The starting design is a 126-residue nanobody that sits against a DUF1934 domain-containing protein from Pseudomonas gingeri, mainly through its CDR2 and CDR3 loops. All structures and binding outcomes here are computed, and none is measured.

Target sequence: MSDVKNSKYEKSAPKAEGIMHGVIENRFIVDEKNFRADSVFRDARGTRITGVMLEGGIRHSVSFTLGNEHLPPGEYEFPGDKIGNIYYMVVMPAFPELIYKAERAKLTIRENTSKPYISGDLIFDTETLDSFHYQVRINIFEITGED

Starting nanobody: EVQLQASGGGLVQAGGSLRLSCAASGRTSNNYIDAWFRQAPGKEREFVTAILVSDGSTSYTDSVKGRFTISRDNAKNTVYLEMNSLKPEDTAVYYCATLEYRTITPDLFQPLKRYWGQGTQVTVSS

Numbering runs sequentially along each chain, not by an antibody scheme. In CDR3, binder Asp107 and Phe109 form backbone hydrogen bonds with the target strand at Glu97 and Ile99, while binder Pro111 rests on target Leu98, Ile99, Tyr100 and Phe132. Binder Ile33, Ala50, Leu52 and Ser59 surround Phe95 in the adjoining target loop, and framework Phe47 covers target Ile58 and Met92. Each step mutates the parent, meaning the best design so far.

Is the interaction likely to be reinforced by Asp107Glu and Pro111Phe? No, it is predicted to be undermined, and the parent stays. Binder Glu107 keeps the backbone bond to target Glu97. Binder Phe111 gains a backbone bond to target Ile99 and reaches Tyr134, but gives up proline's contacts with Leu98 and Phe132. The larger ring may fit this surface less well.

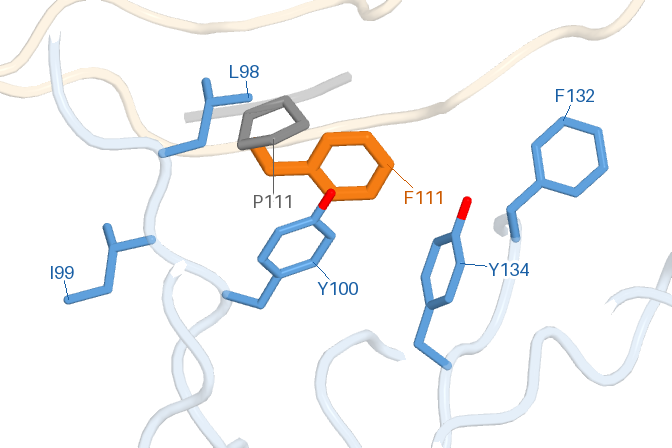
Pro111Phe beside target Leu98, Ile99, Tyr100, Phe132 and Tyr134, with the old side chain gray, the new one orange and target residues blue. These views use one predicted model apiece and draw its polar contacts as dashes; the text goes by what most predictions agree on, which may be fewer bonds.

Would swapping the parent for the Thr58Asp, Arg102Gly variant improve our hit? No, it is a predicted setback and is dropped. CDR2 position 58 only grazes target Phe95 either way, and CDR3 position 102 has no lasting contact. Framework Glu44 even gains a hydrogen bond to the backbone of target Asn34, so the contacts do not explain the loss.

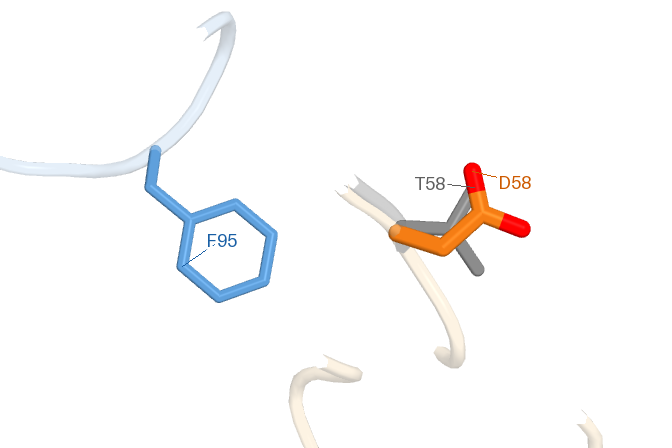
Thr58Asp beside target Phe95.

Could Phe109Leu and Tyr115Thr, both in CDR3, weaken the interaction? Unlikely; they are predicted to strengthen it, and both carry forward. Binder Leu109 keeps the backbone bonds and still lies against target Pro96 and Leu98, while binder Leu52 now reaches Pro96 too. Position 115 stays off the target. Leucine may fit the strand more comfortably, though the two mutations' effects cannot be separated.

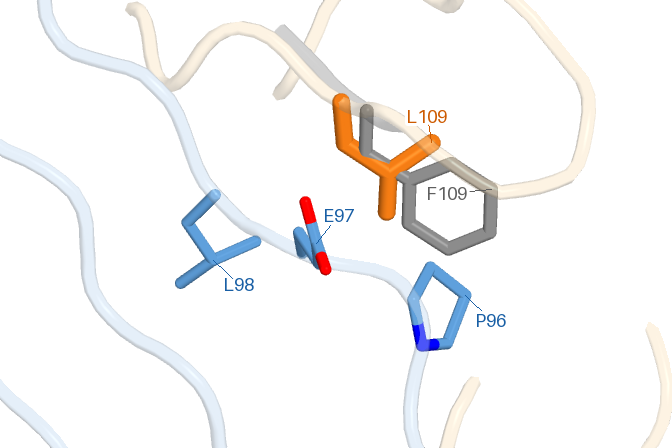
Phe109Leu beside target Pro96, Glu97 and Leu98.

Are Leu109Ile and Gln110Leu likely to reinforce the interaction? No, they are predicted to undermine it severely, so the parent stands. The nanobody shifts position. Binder Ile109 loses the backbone bonds and only brushes target Leu98, while binder Leu110 cannot make glutamine's hydrogen bond to target Glu127. Branching next to the backbone, the missing polar group, or both may unseat CDR3.

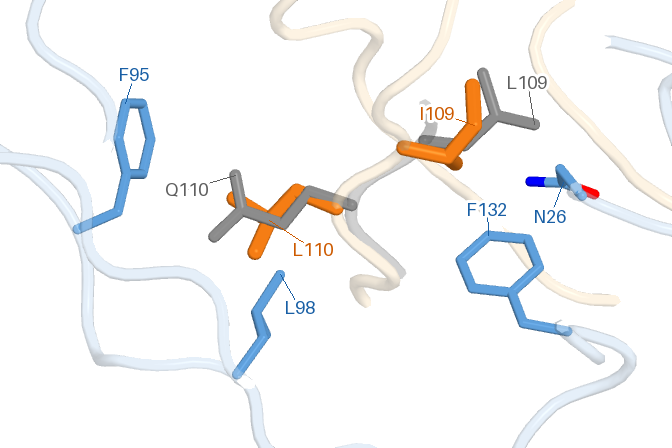
Leu109Ile and Gln110Leu with target Asn26, Phe95, Leu98 and Phe132, the parent overlaid on the variant's pose.

Would trading the parent for the Leu52Pro, Arg114Lys variant improve our hit? No, it is a large predicted setback and is discarded. In the parent, Leu52 touches target Phe95 and Pro96, and Arg114 lies on target Phe132 and hydrogen-bonds to Tyr134. The variant cannot be placed reliably, so its contacts are unknown. Proline may distort CDR2, and lysine may not replace arginine's flat, hydrogen-bonding tip.

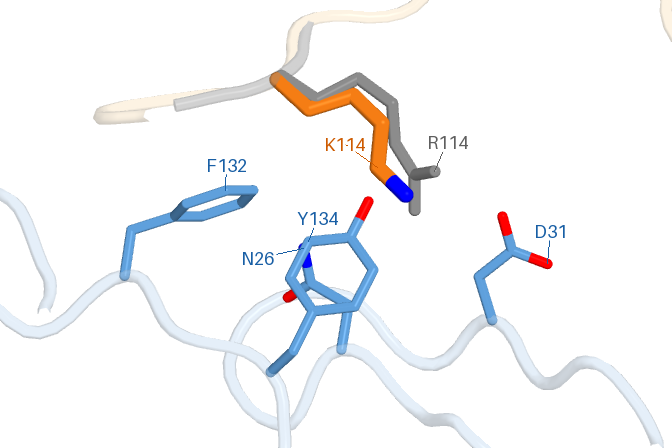
Arg114Lys overlaid on the parent's pose, near target Asn26, Asp31, Phe132 and Tyr134.

Could Ile33Gln in CDR1 and Ser57Thr in CDR2 weaken the interaction? Yes, weaker binding is predicted, and neither is kept. Yet contacts grow: binder Gln33 touches target Met92 as well as Phe95, and binder Thr57 settles against that same ring. A polar amide in a greasy patch may cost more than the added contacts return.

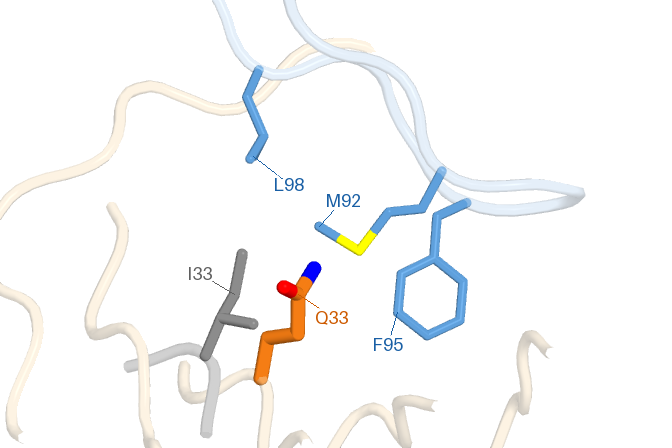
Ile33Gln beside target Met92, Phe95 and Leu98.

Is binding likely to be reinforced by Ile51Leu and Pro111Ser? No, it is expected to suffer badly, and the parent remains. CDR2 position 51 only skims target Phe95 in either form. Binder Ser111 gains a backbone bond to target Ile99 and keeps Tyr100, but loses Leu98. As with phenylalanine, the new bond may not make up for proline's fit and rigidity.

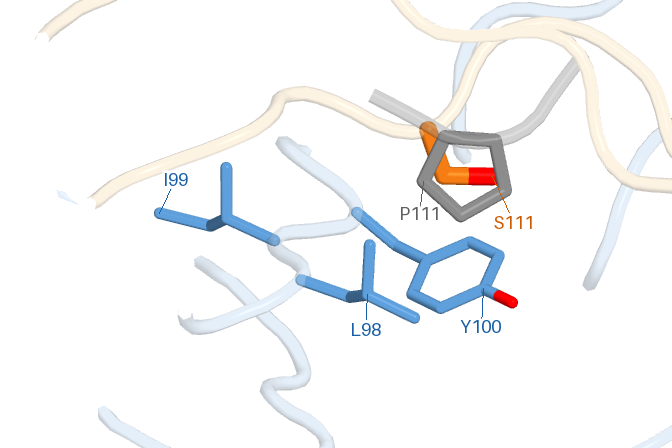
Pro111Ser beside target Leu98, Ile99 and Tyr100.

Would the Leu52Arg, Leu109Val variant be a better hit than the parent? No, the prediction is a major setback, and it is set aside. Binder Arg52 still meets target Pro96 but lets go of Phe95, suggesting that a long, charged side chain suits this spot poorly. Binder Val109 retains leucine's contacts, although it shares isoleucine's branching and could contribute to the loss.

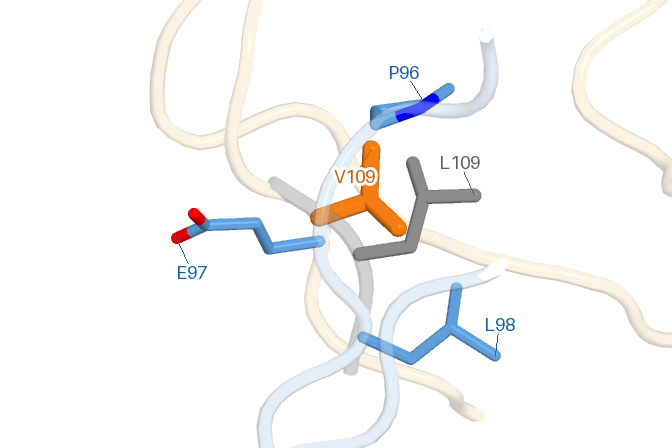
Leu109Val beside target Pro96, Glu97 and Leu98.

Could Ser59Lys and Pro106Ile weaken the interaction? Yes, it is predicted to weaken greatly, so the parent is retained. There, Ser59 hydrogen-bonds to the backbone of target Pro93 and nestles against Phe95, while CDR3 Pro106 just reaches target Pro96. No dependable pose emerges for the variant. Lysine may crowd the target loop, or losing proline may loosen CDR3.

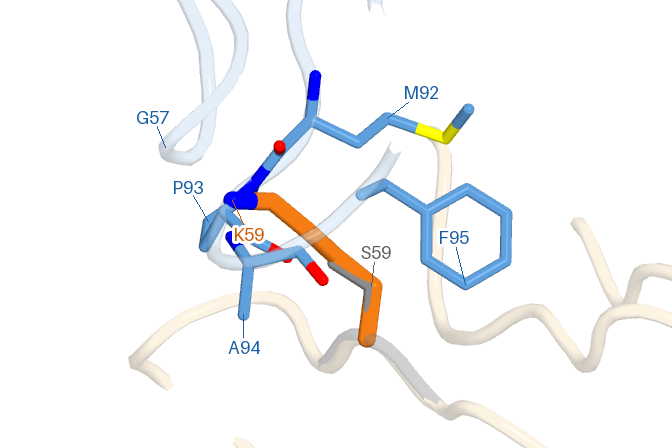
Ser59Lys overlaid on the parent's pose, near target Met92, Pro93, Ala94 and Phe95.

Is the interaction likely to be reinforced by Leu99Trp and Arg102Ile in CDR3? No, it is predicted to stay about as it is, and the parent continues. Binder position 99 trades faint contact with target Leu98 and Tyr100 for faint contact with Tyr100 and Tyr134, while position 102 still has no steady partner. Extra hydrophobic surface at this edge seems to add little.

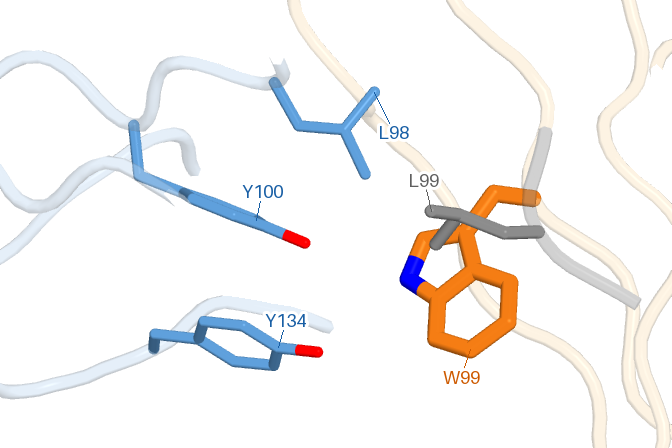
Leu99Trp beside target Leu98, Tyr100 and Tyr134.

Would swapping the parent for the Ser57Arg, Arg114Met variant improve our hit? Yes, it is a predicted improvement and becomes the parent. Binder Arg57 lies against target Pro96, whereas serine only grazed Phe95. Binder Met114 gives up the contact with target Phe132 and the hydrogen bond to Tyr134, and framework Glu44 loses a salt bridge to target Lys33. Arginine's reach may outweigh these losses, but the contacts alone do not settle it.

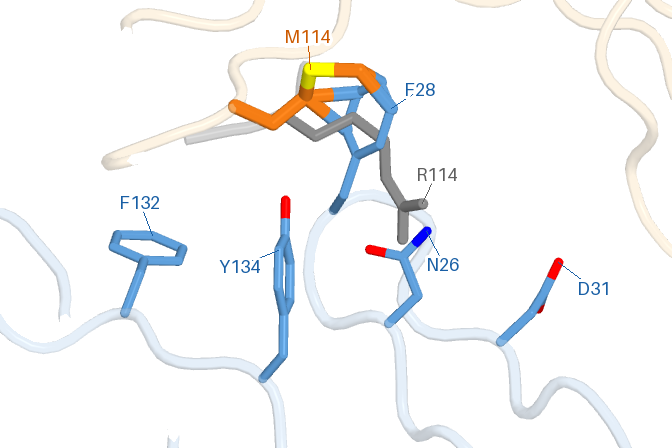
Arg114Met near target Phe28, Phe132 and Tyr134.

Could Leu108Lys and Leu112Ser in CDR3 weaken the interaction? Unlikely; predicted binding stays similar, and the parent is unchanged. Binder Lys108 holds on to target Ile99 but leaves Glu97. Binder Ser112 exchanges packing and a backbone bond with target Leu129 for a hydrogen bond to Asp130. The gains and losses may roughly cancel.

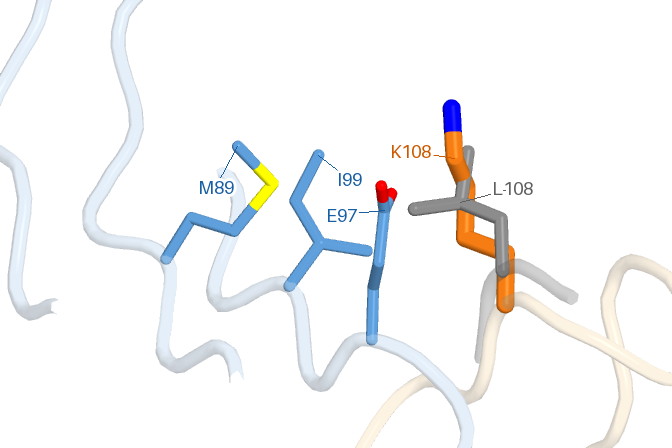
Leu108Lys beside target Met89, Glu97 and Ile99.

Are Thr58Ser and Leu109Phe likely to reinforce the interaction? No, they are predicted to undermine it, and both are dropped. Position 58 stays marginal. Binder Phe109 makes the same contacts as leucine, but binder Leu52 loses target Pro96. This mirrors the earlier Phe109Leu step and supports a preference for leucine, though each comparison includes a second mutation.

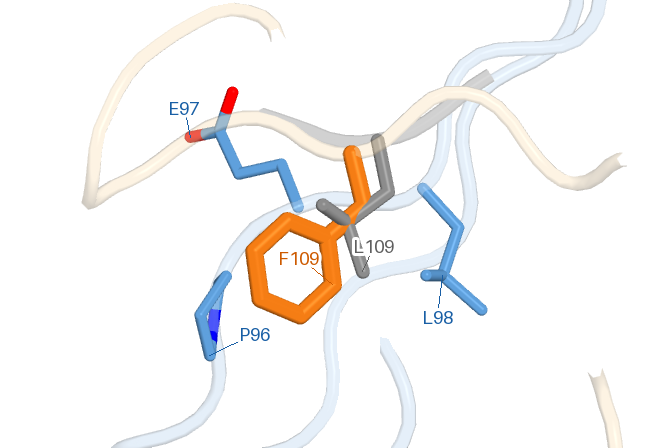
Leu109Phe beside target Pro96, Glu97 and Leu98.

Would replacing the parent with the Leu52Val, Leu112Met variant improve our hit? Yes, an improvement is predicted, and both mutations carry forward. Binder Val52 preserves the contacts with target Phe95 and Pro96. Binder Met112 keeps its hold on target Leu129 and extends to Glu127 and Thr128. Flexible methionine may follow this loop more closely, though valine could share the credit.

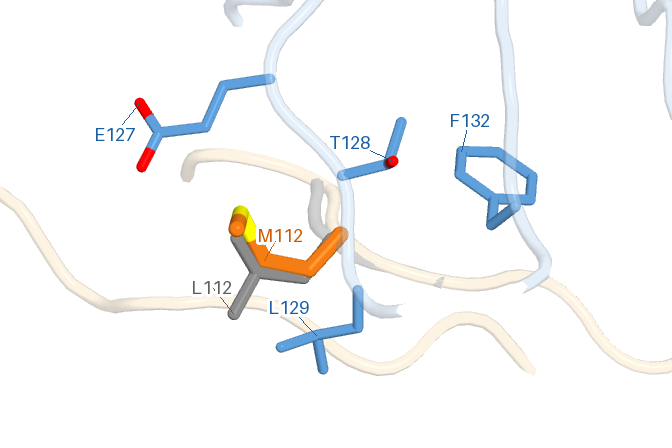
Leu112Met beside target Glu127, Thr128, Leu129 and Phe132.

Could Leu108Lys and Pro111Met weaken the interaction? Yes, it is expected to weaken, and the parent stays. Binder Lys108 again leaves target Glu97. Binder Met111 retains proline's contacts and adds a backbone bond to target Ile99, but binder Glu100 and Met112 both lose target Leu129. Since Leu108Lys was tolerated in another pair, suspicion falls on removing proline, which may position its neighbors.

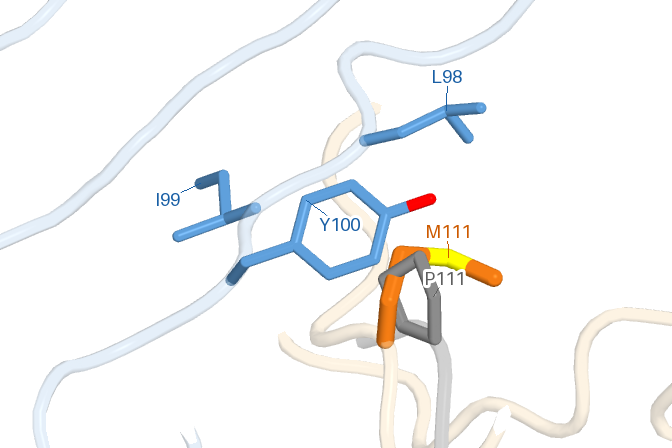
Pro111Met beside target Leu98, Ile99 and Tyr100.

The best design overall carries Leu52Val, Ser57Arg, Phe109Leu, Leu112Met, Arg114Met and Tyr115Thr. It is predicted to bind far better than the start, with a confidently modelled interface.

Final nanobody: EVQLQASGGGLVQAGGSLRLSCAASGRTSNNYIDAWFRQAPGKEREFVTAIVVSDGRTSYTDSVKGRFTISRDNAKNTVYLEMNSLKPEDTAVYYCATLEYRTITPDLLQPMKMTWGQGTQVTVSS

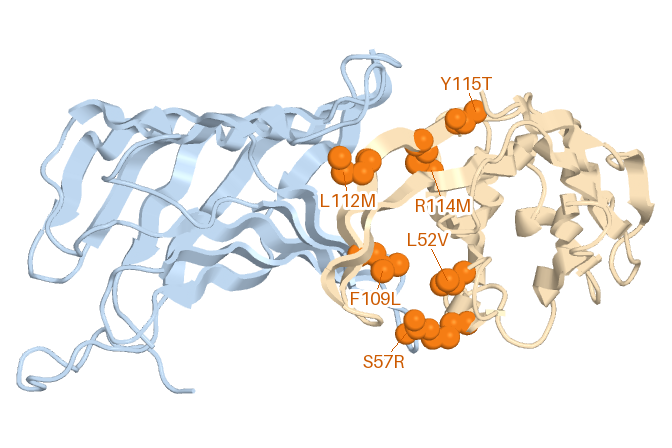
The final complex, with the target pale blue, the binder pale orange and side chains that differ from the start as orange spheres.

The predictions favor a binder whose positions 107 and 109 pair through their backbone with target Glu97 and Ile99. Along CDR3 they prefer leucine at 109, a hydrogen-bonding glutamine at 110 for target Glu127, proline at 111, and a flexible hydrophobe such as methionine at 112 for the target's Leu129 loop. Around target Phe95 and Pro96, they favor aliphatic side chains at binder positions 33 and 52, a small hydrogen-bonding serine at 59, and the reach of arginine at 57.

They argue against replacing binder Pro111, and against isoleucine, valine or phenylalanine at 109, leucine at 110, glutamine at 33, proline or arginine at 52, and lysine at 59. Because the mutations come in pairs, these preferences are inferences, firmest at 109 and 111, where several steps agree.